# Reading a nanobody's interface with a single-stranded DNA-binding protein

The starting design was a nanobody of 121 residues that sat against a strand, a loop and a helix of its target, a single-stranded DNA-binding protein from an Acidimicrobiales bacterium. All structures and binding effects described here were computed, and none was measured.

Target sequence: MNVVVLHGTLSSDAVTRALPSGDRLVQLELTIREAGSPTASVPLAWIGAPARATSWLAGTELVVRGRVQRRFFRVSGTTSSRTEVVVEAAVPARQRARASALVRAASVVLADGSETDALEVR

Starting nanobody: DVQLQESGGGSVQAGGSLTLSCTASGLTVSTLSIGWYRQAPGKERELIATINRRGGTDYKDSVQGRFIITRDNTGDNTKSTVTLQMNRLKPEDTAVYYCNTVDPRTDTETWGQGTRVTVSS

In silico complex, binder last:
Amino acid sequence: MNVVVLHGTLSSDAVTRALPSGDRLVQLELTIREAGSPTASVPLAWIGAPARATSWLAGTELVVRGRVQRRFFRVSGTTSSRTEVVVEAAVPARQRARASALVRAASVVLADGSETDALEVR
Amino acid sequence: DVQLQESGGGSVQAGGSLTLSCTASGLTVSTLSIGWYRQAPGKERELIATINRRGGTDYKDSVQGRFIITRDNTGDNTKSTVTLQMNRLKPEDTAVYYCNTVDPRTDTETWGQGTRVTVSS
């Protein structure tokens, strides 16, 4: 099981990149603040992101569901890595019904194994 | 309400250049990211270049180094002109070119009507 649910605020504007396939990649930096804990910064990658994600600005509060992955790449002949969350669904927290549905979908996946037709959030 | 208008399309021989313009008008359009997409006959629409509100850019690998995206905003933030300079054009660049934006306040996506570019051998 590789499921992450995050609630946080963007520390920078969404960054849109054009993949070689022509697909949209949206990269996000999500800041998570919890009382009594250091601030966490989580890099997010959303391959095939919907157009609305391209417009998200610093300060946007998001609820995110995804998976943790470690990506490897070469920099000047040296192998490097980056741990990030690969986004499966994300919505602004102000859209309370959609945010709640996104969280419930993660719980249903755990209860039912891997599949749910009840998900409406992309 | 955001409105987008493309212009500058036409026919050119391989190796030539064209400049496309996307004029965005509306309240606070200078804060919007603008993307250029293209759709070749029988193919899906693809993202080829973007420019954010601060002028940061990104390009699809196949156009990197040949295409240059820039923007020019009015001082009152109600108009933004985004230019796509296309150099060393190839027949594979033949497509309808669209500009696109999303208003973050409403999540409303806006497309231009498209401008046709034809590159002949």

Numbering runs sequentially along each chain, without an antibody scheme. Residues belong to the nanobody unless marked as the target's.

The framework supplied much of the interface. Tyr37 hydrogen-bonded to target Arg24, while Glu46, Leu47 and Lys60 gathered around the target's Pro20–Gly22 loop. Of the binding loops, CDR2 lay along target Thr16–Ala18 and reached target Asp13 and Leu57, and CDR3 rested on the helix bearing target Ala51, Arg52 and Ser55.

Each design was built from the best one so far, called the reference, and compared with it.

## Where CDR2 and CDR3 met the strand and helix

The first design had leucine in place of Val102 and asparagine in place of Asp103. Val102 had nestled against target Ala51, Arg52 and Ser55, while Asp103 only grazed target Ser55. The binder with these replacements was predicted to fall far short of the reference. It could not be placed reliably on the target. Either leucine's shape or the loss of a negative charge might have unsettled CDR3, and the pair could not be separated.

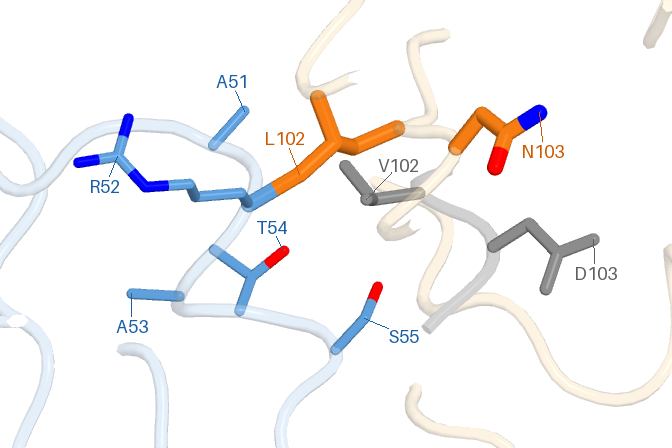
Leucine in place of Val102 and asparagine in place of Asp103 beside target Ala51, Arg52 and Ser55, with old side chains gray, new ones orange and target residues blue. Here and below, any dashes link polar atoms that lie close in one sampled model; the text goes by what most predictions agree on, which may be fewer bonds.

Next came phenylalanine in place of Tyr59 and arginine in place of Asp107. Tyr59 had brushed target Ala18, and Asp107 had leaned on target Arg52. The predicted binding outlook was strongly negative. No dependable pose emerged. A positive charge beside the target's arginine could have been repelled, although the missing tyrosine hydroxyl might also have mattered.

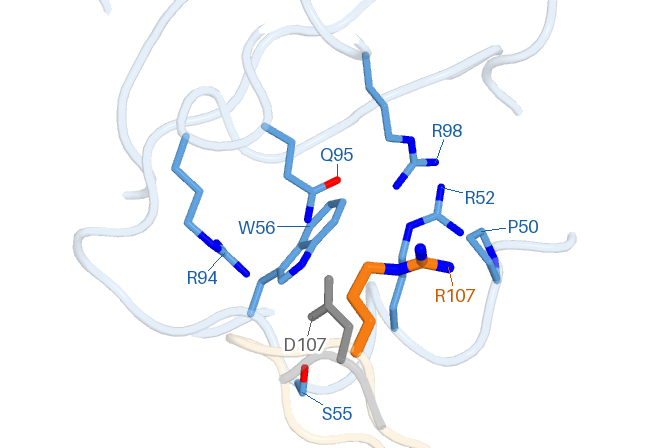
Arginine in place of Asp107, laid onto the reference pose near target Arg52, Ser55 and Trp56.

Another design combined leucine in place of Thr50 with glutamine in place of Asp107. Thr50 had touched target Thr16 and hydrogen-bonded to its backbone, while Asp107 lay against target Arg52. On the predictions, I'd call this pair a heavy loser for binding. Its position on the target was uncertain. Leucine lacks threonine's hydroxyl and glutamine lacks aspartate's charge, so either replacement might have weakened a polar interaction.

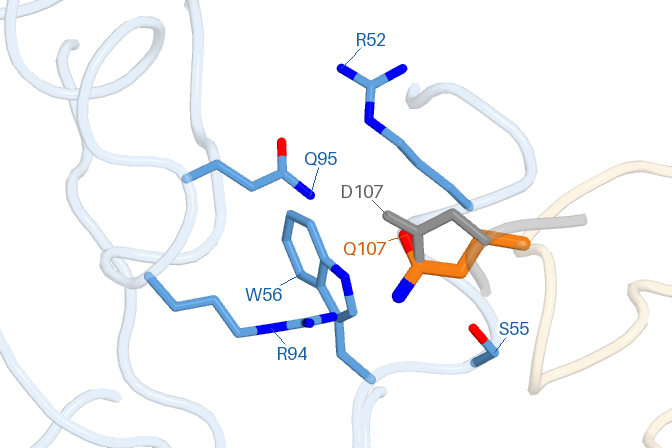
Glutamine in place of Asp107, near target Arg52, Ser55 and Trp56.

Arginine in place of Asp58 was tried alone. Asp58 had pressed against target Arg17, formed a salt bridge with it and hydrogen-bonded to the backbone of target Ala18. Computed against the reference, the outcome was sharply negative for binding. With no reliable pose to inspect, the likeliest explanation was that an attraction had become a repulsion between two arginines.

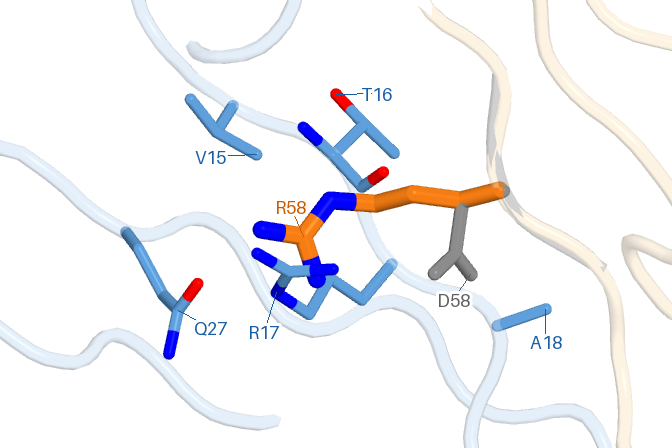
Arginine in place of Asp58, laid onto the reference pose by target Thr16, Arg17 and Ala18.

The following design carried phenylalanine in place of Arg53 and alanine in place of Pro104. Arg53 had made a salt bridge with target Asp13 and lain against target Leu57, while Pro104 rested on target Ser55. This variant, set against the reference, was modelled as a much weaker binder. It found no convincing placement. Phenylalanine cannot pair with an acid as arginine does, and alanine may have loosened a loop that proline held in shape.

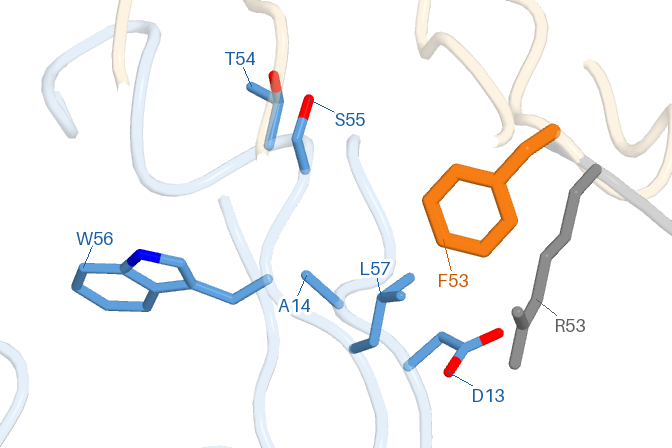
Phenylalanine in place of Arg53, near target Asp13 and Leu57.

Tyrosine in place of Arg53 was then paired with tyrosine in place of Glu109. The arginine had engaged target Asp13 and Leu57, and the glutamate had touched target Ala51. Against the target, this variant was predicted to perform far worse than the reference. Its pose remained unresolved. Both charges had given way to bulky rings, which could have cost electrostatic attraction or crowded the interface.

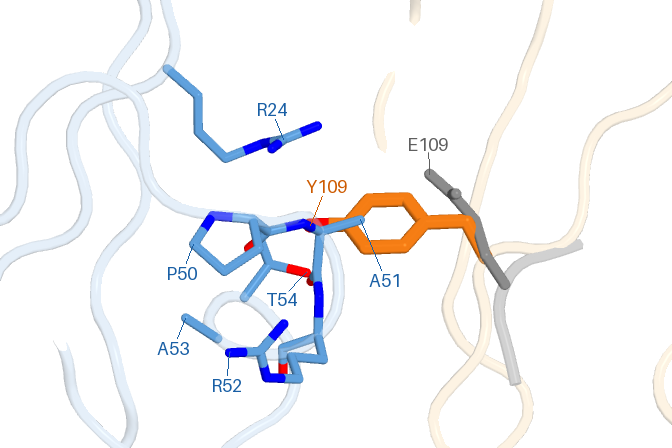
Tyrosine in place of Glu109, laid onto the reference pose near target Arg24, Ala51 and Arg52.

Within CDR3, one design had arginine in place of Pro104 and glycine in place of Asp107, whose contacts had been target Ser55 and Arg52 respectively. The binder with these replacements was expected to underperform the reference by a wide margin. No trustworthy complex was found. Losing proline and gaining glycine probably made the loop more flexible, and its charge became more positive beside a target arginine.

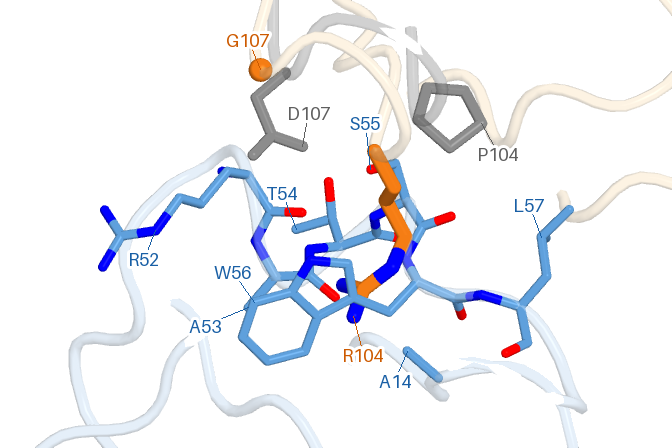
Arginine in place of Pro104 and glycine in place of Asp107, laid onto the reference pose by target Arg52 and Ser55.

Histidine in place of Asp58 changed the residue that had paired with target Arg17 and bonded to the backbone of target Ala18. Here the computed outlook for binding was decidedly negative, and the nanobody had no clear placement. Histidine is mostly neutral, which suggested that this position needed more than the mere absence of a positive charge.

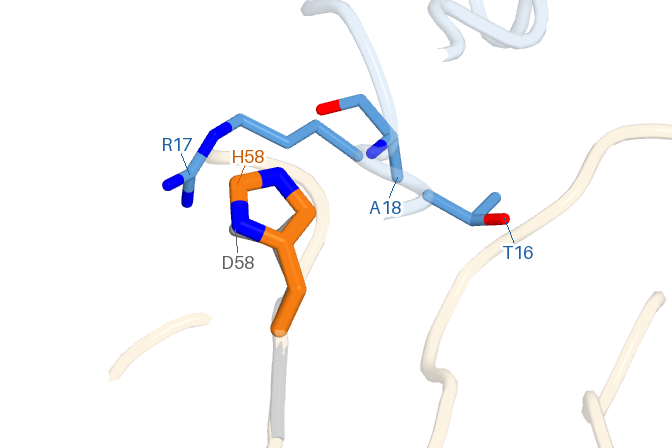
Histidine in place of Asp58, laid onto the reference pose beside target Thr16, Arg17 and Ala18.

## The rim of the interface and its neighbours

Asparagine in place of Arg54 altered a CDR2 residue with no lasting target contact. I'd call this replacement neutral for predicted binding. Asn54 only skimmed target Asp13, consistent with a peripheral position where little was gained or lost. The starting design remained the reference.

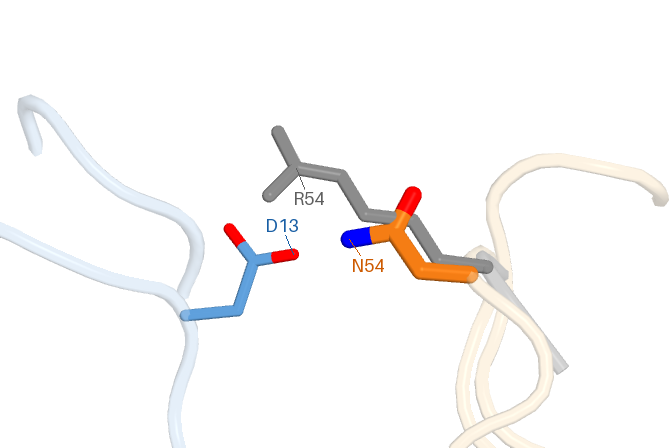
Asparagine in place of Arg54, near target Asp13.

The next design joined threonine in place of Arg54 with alanine in place of Pro104. Of the old residues, only the proline had steadily touched the target, at its Ser55. Computed against the reference, the outcome was positive for binding, and both replacements were carried forward.

Neither new residue made a steady contact. Elsewhere, Ser33 in CDR1 came to rest on target Thr54 and gained a backbone hydrogen bond with target Ser55. Thr50 lost its hydrogen bond to target Thr16, and Val102 lost touch with target Ser55. A small shift in seating may have produced the gain, but neither replacement could be credited alone.

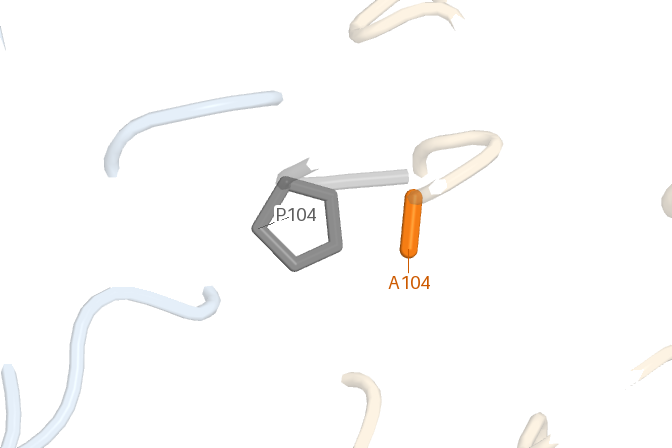
Alanine in place of Pro104, with the old binder laid onto the new pose and no target residue near enough to draw.

On this new reference came leucine in place of Ser33 and glutamate in place of Asp58. Ser33 had met target Thr54 and Ser55, while Asp58 still held target Arg17 and Ala18. The variant was predicted to be a far weaker binder than the reference. It lacked a credible pose. Glutamate kept the charge but lengthened the side chain, perhaps spoiling the geometry, and leucine may have been too large beside the helix.

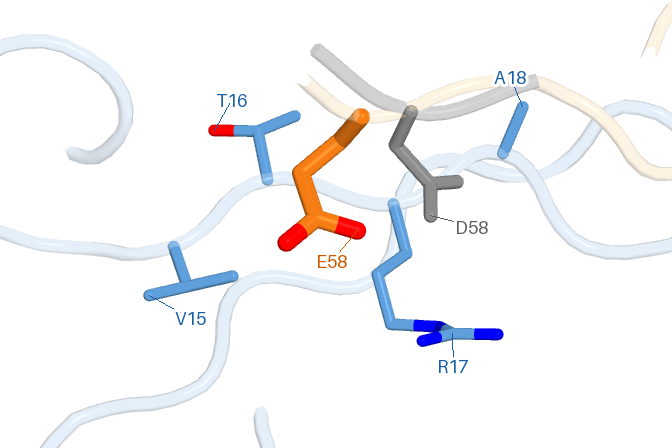
Glutamate in place of Asp58, beside target Thr16, Arg17 and Ala18.

Aspartate in place of Leu32 accompanied leucine in place of Tyr59. The old residues had only light contact, with target Ser55 and Ala18 respectively. Against the target, this variant was computed to perform much worse than the reference, with no well-defined pose. Such faint contacts did not explain the loss. These side chains may instead have supported the nanobody's own loops.

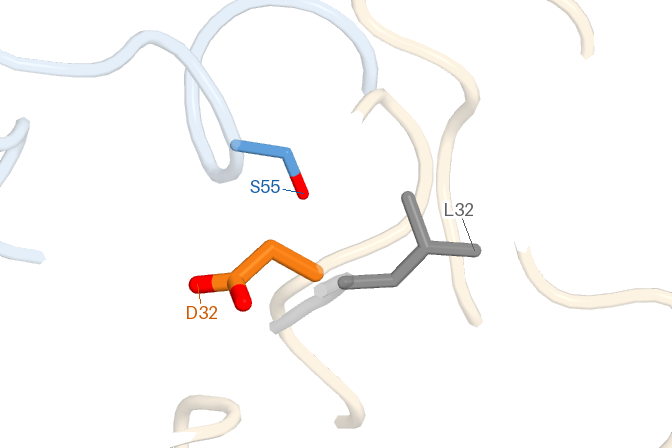
Aspartate in place of Leu32, laid onto the reference pose near target Ser55.

Phenylalanine in place of Thr28 and isoleucine in place of Thr108 changed two residues that had no consistent contact with the target. The binder with this pair was predicted to trail the reference badly. It could not be positioned with any certainty, and the contacts offered no explanation.

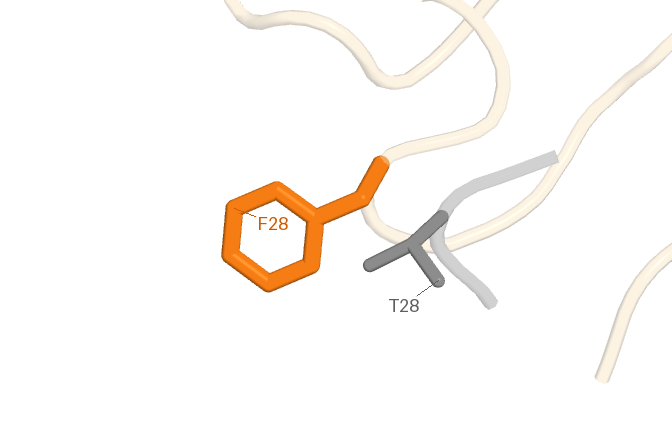
Phenylalanine in place of Thr28, with no target residue close enough to draw.

## The helix face and the patch around target Asp13

The next replacements were asparagine in place of Thr54 and phenylalanine in place of Val102. The nanobody's Thr54 had stayed clear of the target, while Val102 lay on target Ala51 and Arg52. The modelled binding outlook was positive, and this design became the reference.

Phe102 kept both of valine's partners, and Asn54 brushed target Asp13. Ser33 lost its contacts with the helix, and Asp107 left target Arg52. A flat aromatic ring may have covered the alanine and the long arginine side chain more fully than valine did, though this comparison could not separate the two replacements.

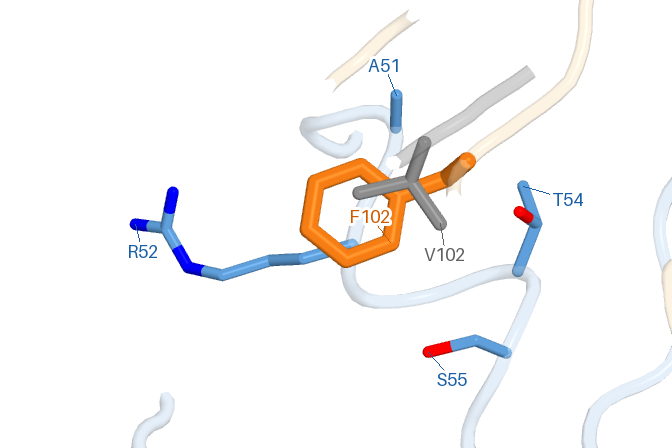
Phenylalanine in place of Val102, against the helix bearing target Ala51, Arg52, Thr54 and Ser55.

Leucine in place of Arg53 then came with aspartate in place of Asn54. Arg53 had bridged to target Asp13 and touched target Leu57, while Asn54 lay just within reach of target Asp13. Going by the computation, I'd call this pair a big loser for binding. The nanobody adopted a different pose, in which Leu53 had no stable contact and Asp54 formed a salt bridge with target Arg104. Removing a positive charge and adding a negative one near the target's aspartate plausibly disfavored the original seating.

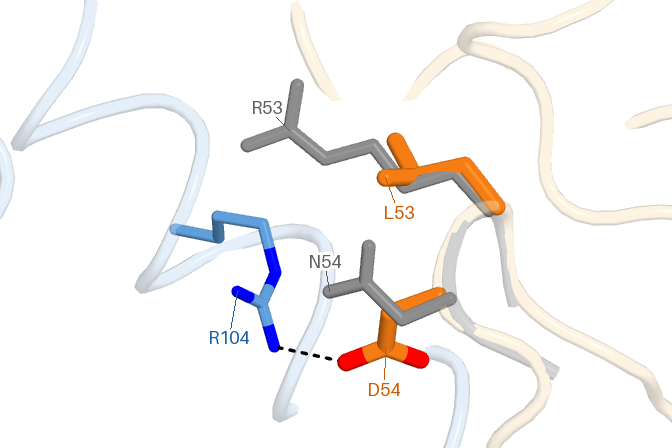
Leucine in place of Arg53 and aspartate in place of Asn54, with the old binder laid onto the new pose near target Arg104.

Proline in place of Ala104 restored the starting residue at a position where alanine now only grazed target Ser55. Computed against the reference, the outcome was positive for binding, so the proline was kept. It sat against target Ser55 again, and its ring probably both filled the gap and stiffened CDR3. This single replacement hinted that the earlier gain with alanine had owed more to the accompanying threonine, although the background had since changed.

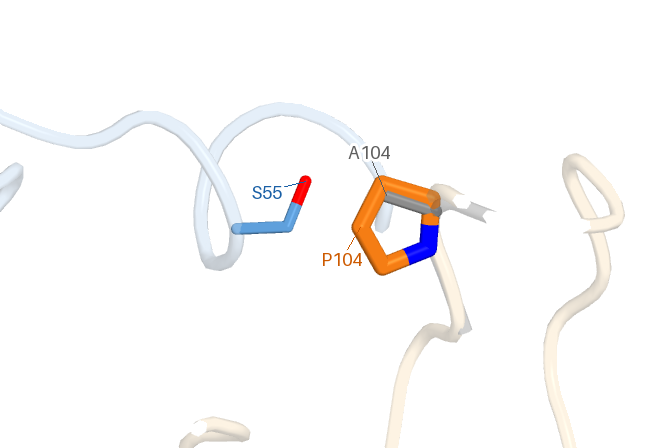
Proline in place of Ala104, beside target Ser55.

A further design had asparagine in place of Thr50 and tyrosine in place of Arg53. Thr50 had rested on target Thr16, and Arg53 had engaged target Asp13 and Leu57. Set against the reference, this variant was expected to be a much weaker binder, and its placement was unreliable. Loss of the salt bridge was again a plausible cause, though asparagine may also have fitted poorly against the strand.

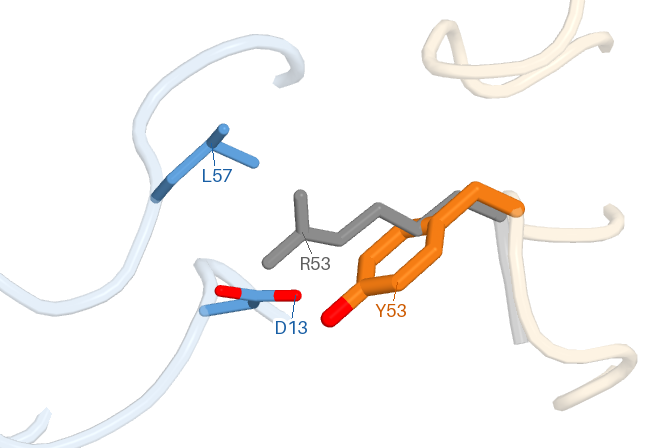
Tyrosine in place of Arg53, laid onto the reference pose near target Asp13 and Leu57.

## The interface as a whole

The best design was the one that regained Pro104. It differed from the start only by asparagine in place of Arg54 and phenylalanine in place of Val102, yet was predicted to bind far better, with a confidently modelled interface. Since Asn54 alone had made little difference, Phe102 was the likely source of the gain. In this complex, Glu109 also formed a salt bridge with target Arg24.

Best design: DVQLQESGGGSVQAGGSLTLSCTASGLTVSTLSIGWYRQAPGKERELIATINRNGGTDYKDSVQGRFIITRDNTGDNTKSTVTLQMNRLKPEDTAVYYCNTFDPRTDTETWGQGTRVTVSS

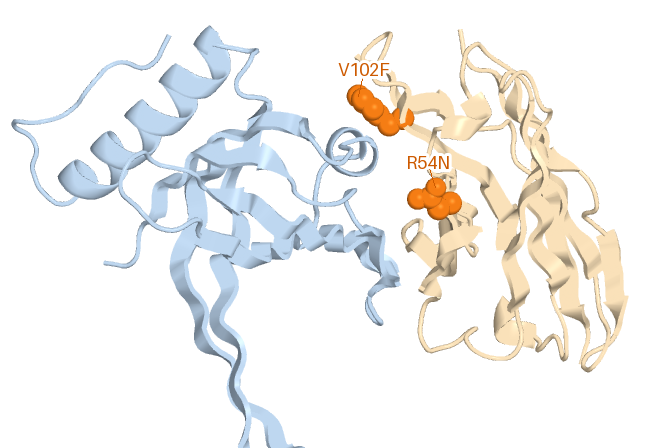
The whole final complex, with the target pale blue, the nanobody pale orange and the side chains that differ from the start as orange spheres.

The predictions favored two charged anchors in CDR2: a short acid at position 58 for target Arg17 and the Ala18 backbone, and arginine at 53 for target Asp13 and Leu57. On the target's helix, they favored an aromatic ring at 102 over its Ala51 and Arg52, with proline at 104 against its Ser55. Position 54 accepted small, uncharged polar residues. The framework contacts from Tyr37, Glu46, Leu47 and Lys60 persisted in the best design but were never varied.

The clearest thing to avoid was a basic or neutral substitute for Asp58, as arginine and histidine each showed alone. Every design that replaced Arg53, Thr50 or Asp107 was also predicted to bind far worse, though always with a second replacement present. Overall, the predictions favored keeping the charge pairs intact while covering the helix with a broader side chain on a firm CDR3.